Side-chain replacements in a minibinder against elongation factor 1-beta

The target was elongation factor 1-beta.

Target sequence: MGNVAVTFKIMPESPDTNLDQIRNDISKKIEIKDYAIEPLAFGLKALRILVVVPDKSIENIENDIKAVNGISEVEVESSTLI

Starting binder sequence: SELEREAEEYAHAMRQIAEDMAEAMRALAAAEGDEEEEARLISRLRNLRTQYYMFARLYLSTLAQIAASQ

Backbone model:
């Protein structure tokens, strides 16, 4: 089995956190296929990213994302074997 | 070409996601009466739909690029 399509939902530390900077910092570590900004509540927004990675690397990728400054929480929203 | 390969990869991903959605829909039908499992499956279907639409956007964008190169 080769690759997995993973969608991560990324919560910033505050409404003032620069999601574009976070996305740029993540892109230095992994290729982002697509992204979207999701409005939540009270001015807070989430960054959703789509990546395609080898099945075995999901945990490493999640940890790499969590290490980026300004992130409060990273959730694996979907993981689809492709 | 590279664009055509990318389009094929996105379409393939969409097919795989659709298969997972079909499986989740069958599981939802089988979970009747189990409110906790129903909620979990509805959440999974919502997340799969979101992922499907992201690949659909990539697919259509790639097709537009192919058309522009002709």
């Amino acid at each position: 089995m080769g690759n997995v399509a993973v969608t991560f939902k990324i919560m910033p530390e505050s409404p003032d956190t620069n999601l574009d900077q976070i996305r740029n910092d993540i892109s230095k570590k992994i290729e982002i296929k697509d992204y979207a900004i999701e409005p939540l509540a009270f001015g807070l927004k989430a960054l959703r990213i789509l990546v395609v990675v080898p099945d075995k690397s999901i945990e490493n990728i999640e940890n790499d994302i969590k290490a980026v400054n300004g992130i409060s929480e990273v959730e694996v929203e979907s993981s689809t074997l492709i | 070409s590279e664009l055509e390969r990318e389009a094929e990869e996105y379409a393939h991903a969409m097919r795989q996601i659709a298969e997972d959605m079909a499986e989740a829909m069958r599981a939802l039908a089988a979970a009747e009466g189990d409110e906790e499992e129903e909620a979990r499956l509805i959440s999974r279907l919502r997340n799969l739909r979101t992922q499907y639409y992201m690949f659909a956007r990539l697919y259509l964008s790639t097709l537009a690029q192919i058309a522009a190169s002709q």

All structures and effects on binding described here came from computation, and none was measured.

(1) The first trial made the binder replacements Q16S/Q51L. Gln16, in helix 1, lay against target Ile82. Gln51, in helix 2, touched target Ala5 and Leu50 and hydrogen-bonded to the target's Thr7, Thr80 and Ala5 backbone. The variant ranked far lower than the starting design, which remained the reference, meaning the best design so far. No reliable binding mode emerged. Leucine cannot form the side-chain hydrogen bonds of glutamine, a plausible cause, although the two replacements were not separated.

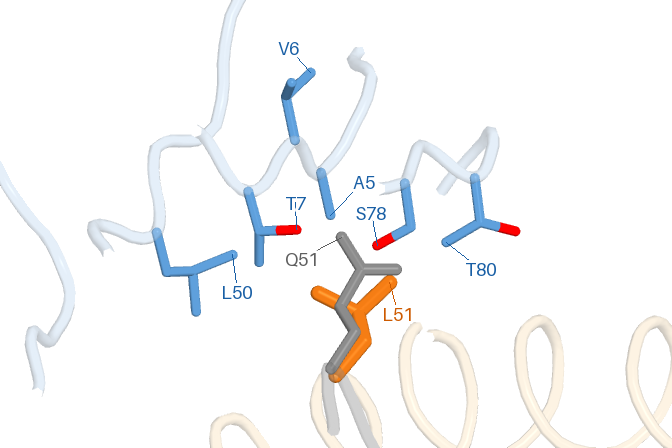
Q51L, with the old side chain in gray, the new one in orange, and target Ala5, Thr7, Leu50 and Thr80 among the residues in blue. Each close-up shows one of several predicted models, with close polar atoms joined by dashes; the text follows the consensus of the predictions, so the two can differ.

(2) A13S added a hydroxyl to binder Ala13, a helix 1 residue resting on target Ile82. The result was a much poorer predicted binder that could not be placed on the target with confidence. A polar group was probably costly to bury against the hydrocarbon side chain of isoleucine.

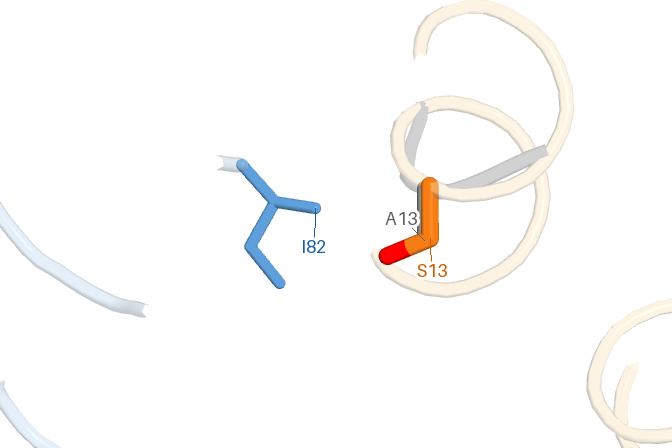
A13S beside target Ile82, with the variant superimposed on the pose of the reference.

(3) H12M put methionine in place of binder His12, another helix 1 neighbor of target Ile82. This design ranked far below the reference. Met12 kept no consistent contact with the target, suggesting that the flat, rigid histidine ring covered the isoleucine better than a flexible chain did.

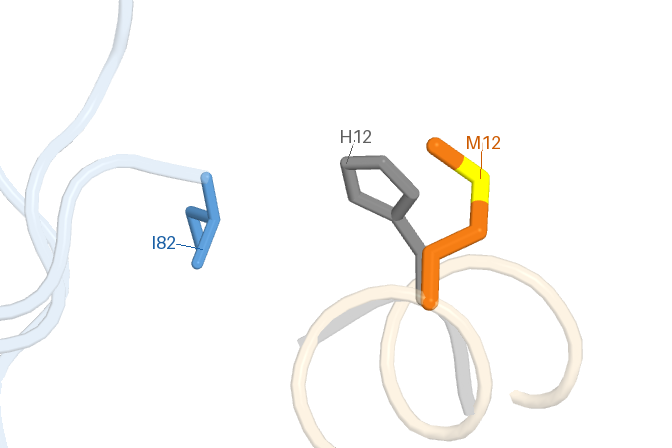
H12M and target Ile82.

(4) M54W enlarged binder Met54, which reached from helix 2 to target Asp34, Tyr35, Arg48 and Leu50. The ranking fell steeply, and the geometry of the complex became uncertain. Methionine can bend to fit among several neighbors, whereas the bulky indole of tryptophan probably could not fit the same space.

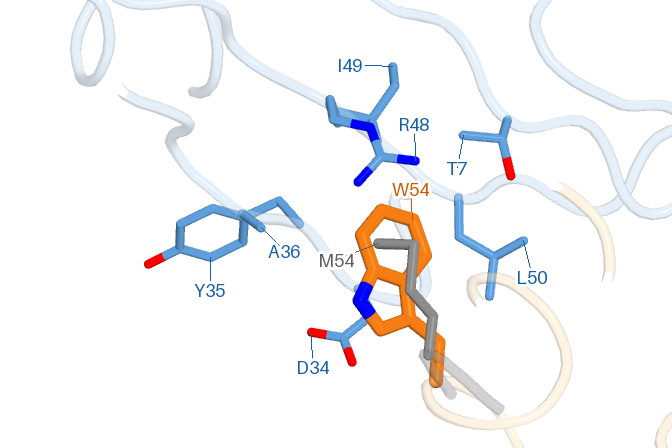
M54W among target residues including Asp34, Tyr35, Arg48 and Leu50.

(5) R57G removed the side chain of binder Arg57, in helix 2, which formed a salt bridge with target Asp34. The variant ranked higher and became the reference. Gly57 had no stable contact with the target, so the contacts did not explain the gain. The salt bridge was evidently dispensable in the model.

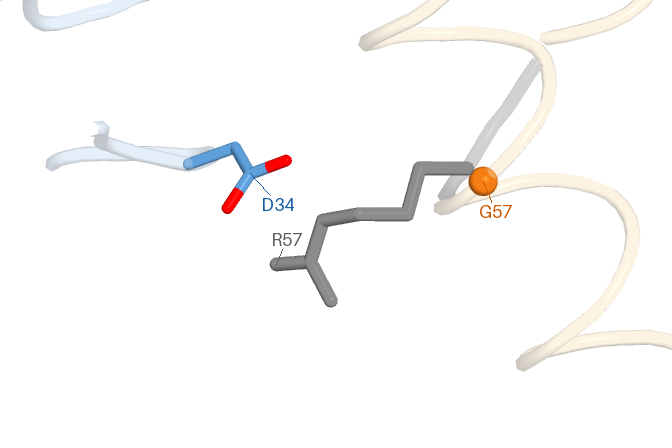
R57G and target Asp34.

(6) Q16K placed a positive charge at binder position 16, where glutamine had touched target Ile82. This gave a better predicted binder, and the replacement was carried forward with R57G. Lys16 still lay against the isoleucine. Its methylene chain may have supplied a better nonpolar surface while leaving the charged tip in water.

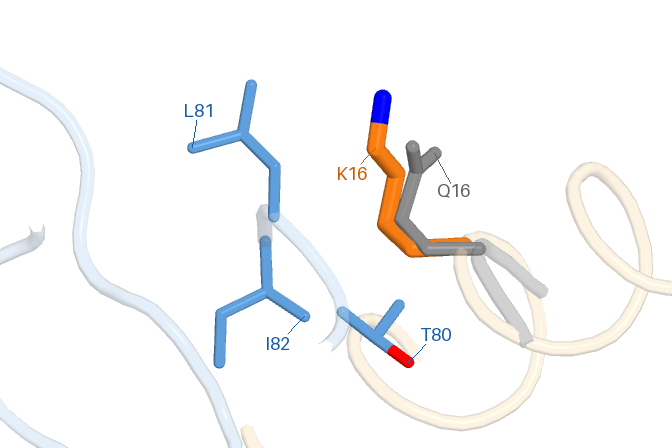
Q16K near target Thr80, Leu81 and Ile82.

(7) L58E introduced an acid in place of binder Leu58, a helix 2 residue lying against target Lys33 and Asp34. The design ranked far lower than the reference and had no dependable bound arrangement. Nonpolar packing was probably lost, and repulsion from target Asp34 may have outweighed any attraction to the neighboring lysine.

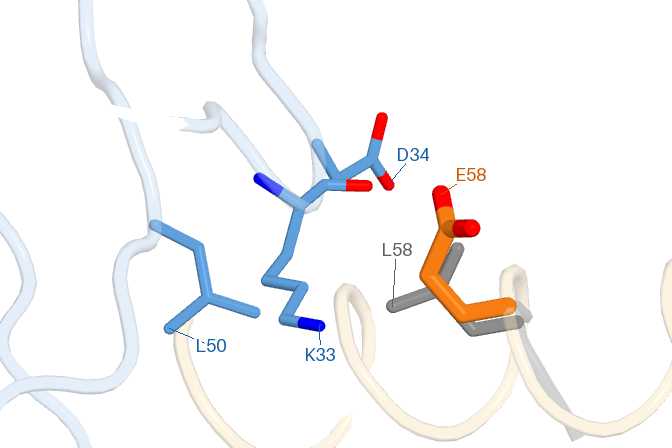
L58E near target Lys33, Asp34 and Leu50.

(8) L58F exchanged the same binder leucine, next to target Lys33 and Asp34, for an aromatic residue. Predicted binding was much poorer, and the binder's position was left unresolved. Hydrophobicity alone therefore seemed insufficient, and the ring may have been too large or too flat for the site.

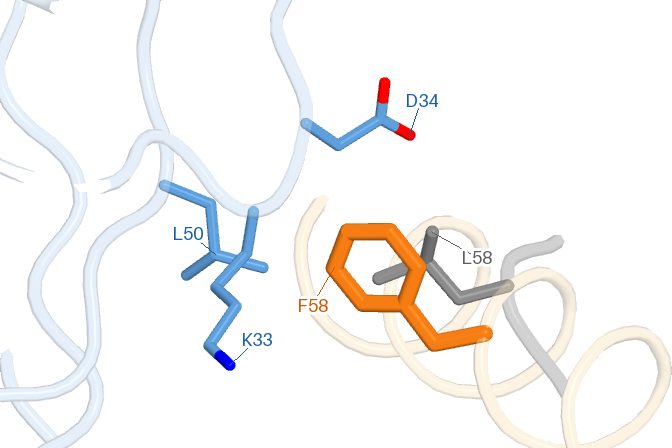
L58F with target Lys33, Asp34 and Leu50.

(9) With L58P, proline took the place of binder Leu58 opposite target Lys33 and Asp34. The variant fell far below the reference, and no convincing complex was predicted. Proline lacks the backbone amide hydrogen used in helical hydrogen bonding, so it may have distorted helix 2 as well as removing the leucine's contacts.

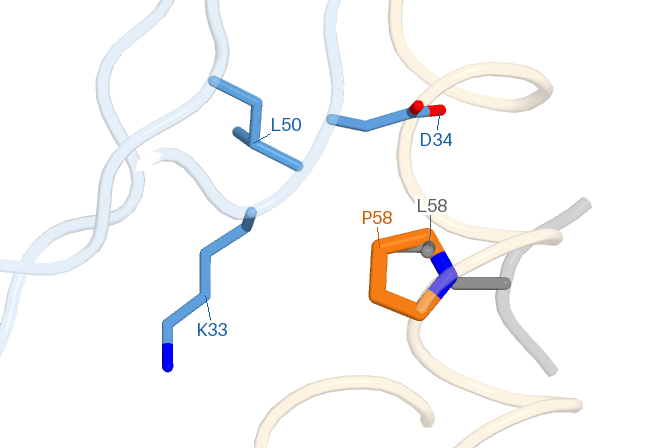
L58P alongside target Lys33, Asp34 and Leu50.

(10) K16L/I17V altered adjacent residues in binder helix 1, where Lys16 touched target Ile82 and Ile17 touched target Thr80. Together the replacements ranked far lower, with no reliable binding mode. Leucine removed a charge and valine shortened a packing side chain, and either change could have been responsible.

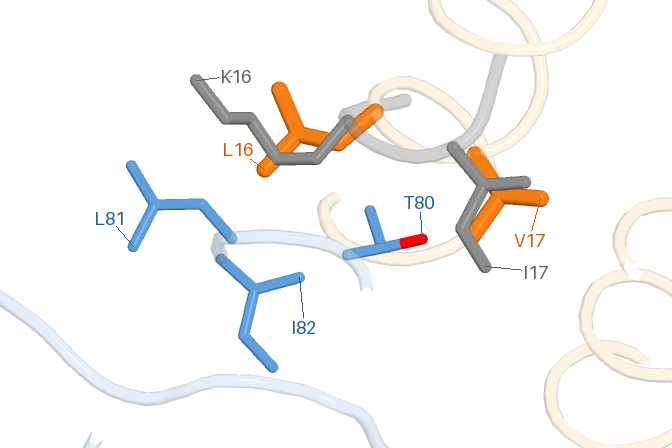
K16L/I17V near target Thr80, Leu81 and Ile82.

(11) A13L/K16R enlarged binder Ala13 and Lys16, both in contact with target Ile82. A much poorer predicted binder resulted, and its placement was uncertain. Because arginine kept the positive charge, crowding by Leu13 seemed the likelier cause, though this trial did not isolate it.

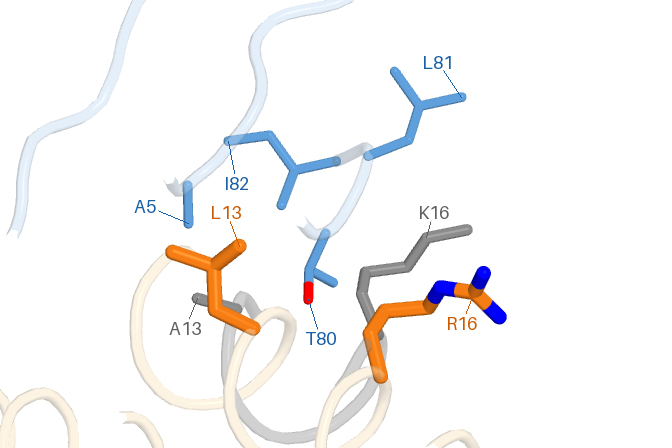
A13L/K16R with target Ala5, Thr80, Leu81 and Ile82.

(12) L58A trimmed binder Leu58, which met target Lys33 and Asp34, to a methyl side chain. This variant ranked far lower and gave no well-defined complex. Alanine favors helices, so lost packing was a more likely cause than a damaged fold. Taken with the glutamate, phenylalanine and proline results, this pointed to a need for leucine's size and shape as well as its nonpolar character.

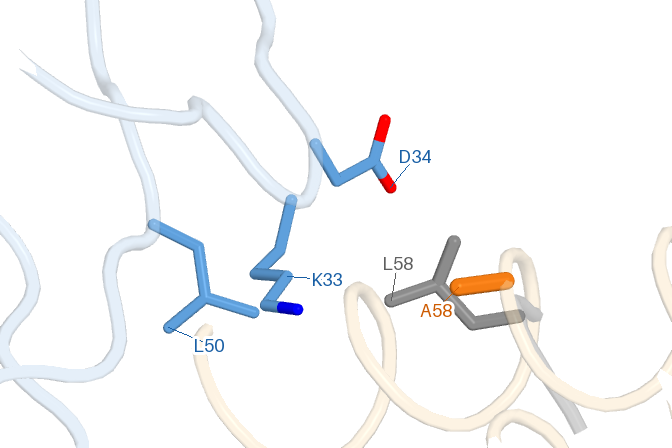
L58A opposite target Lys33, Asp34 and Leu50.

(13) A13M substituted a long, flexible side chain for binder Ala13 beside target Ile82. The ranking dropped sharply, and no trustworthy contacts could be assigned. In line with the serine and leucine variants, the position appeared to suit a residue that was both small and nonpolar, perhaps because helix 1 approached the target closely there.

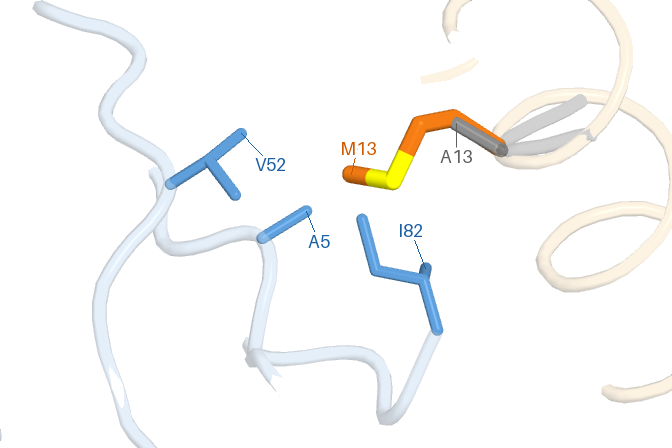
A13M superimposed on the pose of the reference, with target Ala5, Val52 and Ile82.

(14) Q51N shortened binder Gln51 by one methylene. The glutamine had rested on target Ala5 and Leu50 and hydrogen-bonded to the target's Thr7, Thr80 and Ala5 backbone. The variant was a far poorer predicted binder, with no clear position on the target. Asparagine retained the amide but probably could not reach the same partners.

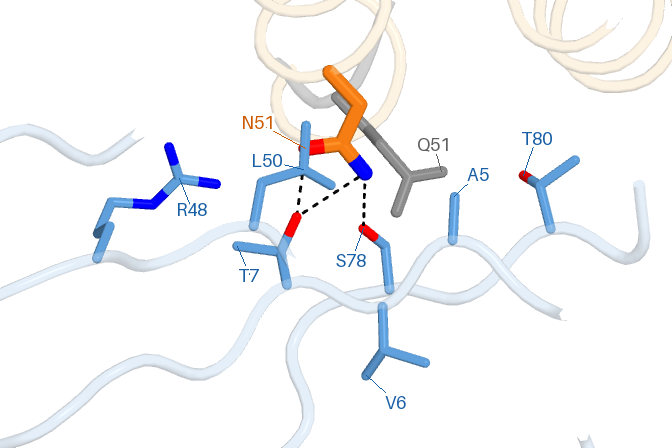
Q51N among target residues including Ala5, Thr7, Leu50 and Thr80.

(15) K16L was next made alone, replacing the binder lysine that lay against target Ile82. It ranked far below the reference. Leu16 still touched the isoleucine, but binder Ala13 no longer did. The branched side chain may have displaced that neighboring contact in a way that the slimmer chains of lysine and glutamine did not. This replacement could thus have accounted for trial 10, leaving the effect of I17V unknown.

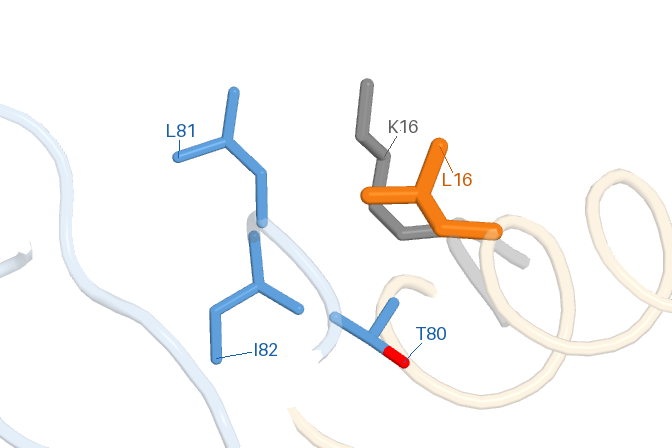
K16L beside target Thr80, Leu81 and Ile82.

(16) D20N neutralized binder Asp20, a helix 1 residue that only grazed target Thr80. The design ranked higher and became the reference, now carrying Q16K/D20N/R57G. Asn20 made the same marginal contact, so packing offered no explanation. A neutral amide may have been easier than a carboxylate to shield partly from water at the edge of the interface.

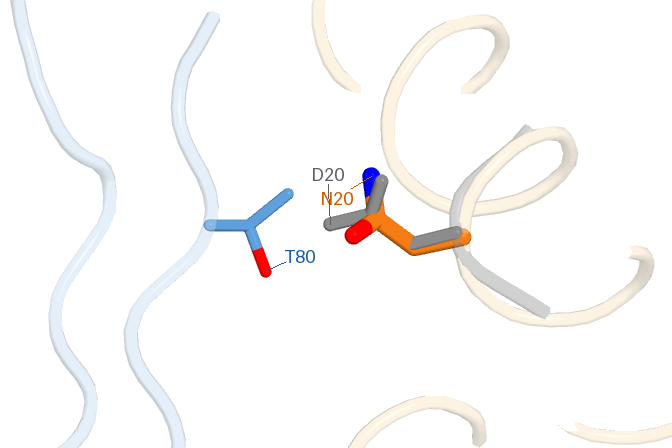
D20N and target Thr80.

(17) Q51E turned the amide of binder Gln51 into a carboxylate, at the site where it hydrogen-bonded to the target's Thr7, Thr80 and Ala5 backbone and touched target Ala5 and Leu50. Predicted binding was far poorer. Glu51 hydrogen-bonded to target Thr7, Ser78 and Thr80 but lost both the backbone bond and the packing. Charged glutamate can accept hydrogen bonds but cannot donate them, so the site probably required a neutral group able to do both, at glutamine's length.

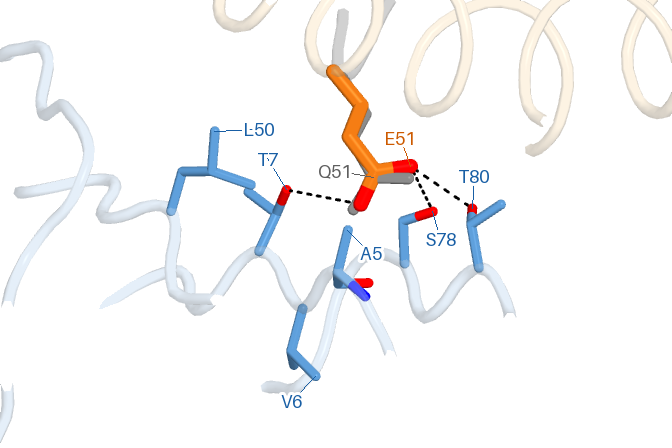
Q51E with target Ala5, Val6, Thr7, Leu50, Ser78 and Thr80.

(18) I17T/M54L changed both binder helices. Ile17 had contacted target Thr80, and Met54 had fitted among target Asp34, Tyr35, Arg48 and Leu50. The pair ranked far lower and yielded no reliable complex. Threonine's polarity or leucine's shorter, branched shape could have impaired packing, but their effects could not be distinguished.

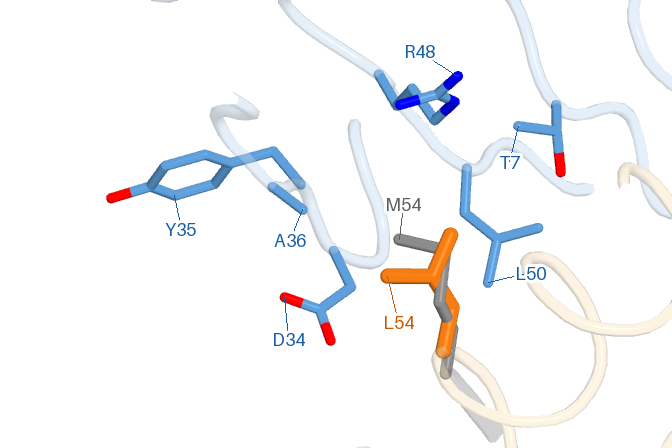
M54L among target residues including Asp34, Tyr35, Arg48 and Leu50.

(19) T50I/Y53G changed binder helix 2, where Thr50 lay against target Arg48 and Tyr53 had no persistent target contact. The variant was a better predicted binder and became the reference. Ile50 kept the contact with target Arg48, and Gly53 made no lasting contact. Binder Arg46 gained a salt bridge with target Glu38, while also coming near the like charge of target Arg48. Isoleucine may have suited the aliphatic part of that target arginine, or removing the tyrosine may have let the helix settle differently, but neither replacement was tested alone.

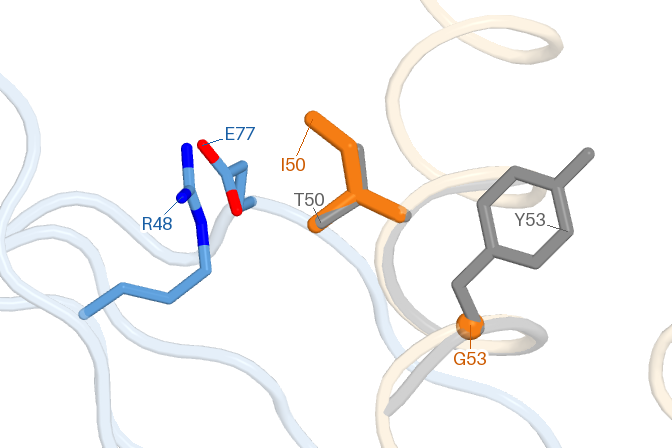
T50I/Y53G with target Arg48 and Glu77.

The best design overall carried Q16K/D20N/T50I/Y53G/R57G. It ranked far higher than the starting design, and its interface was predicted with confidence.

Final binder sequence: SELEREAEEYAHAMRKIAENMAEAMRALAAAEGDEEEEARLISRLRNLRIQYGMFAGLYLSTLAQIAASQ

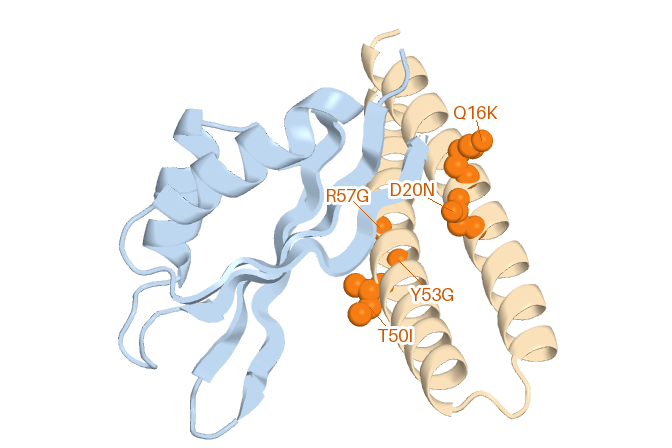
The whole final complex, with the target in pale blue, the binder in pale orange and the side chains that differ from the start as orange spheres.

Overall, the predictions favored two helices fitted closely against the target's strands. In binder helix 2, position 51 called for glutamine, whose length and neutral amide matched the target's Thr7, Thr80 and Ala5 backbone. Flexible Met54 was preferred to tryptophan among target Asp34, Tyr35, Arg48 and Leu50, and Leu58 was preferred to every alternative tried beside target Lys33 and Asp34. Binder Asn47 hydrogen-bonded to the backbone of target Glu77, binder Phe55 covered target Ala5, Leu50 and Val52, and binder Arg46 paired with target Glu38, although these positions were never varied. In helix 1, the predictions favored surrounding target Ile82 with the ring of binder His12, the small methyl of Ala13 and the long, unbranched chain of Lys16, while binder Ile17 rested on target Thr80.

The favored changes to the binder were lysine at 16, neutral asparagine at 20, glycine at 57, and isoleucine at 50 together with glycine at 53. The predictions argued against methionine at 12, polar or larger residues at 13, leucine at 16, a shorter or acidic residue at 51, a bulky ring at 54, and acidic, aromatic, small or helix-breaking residues at 58.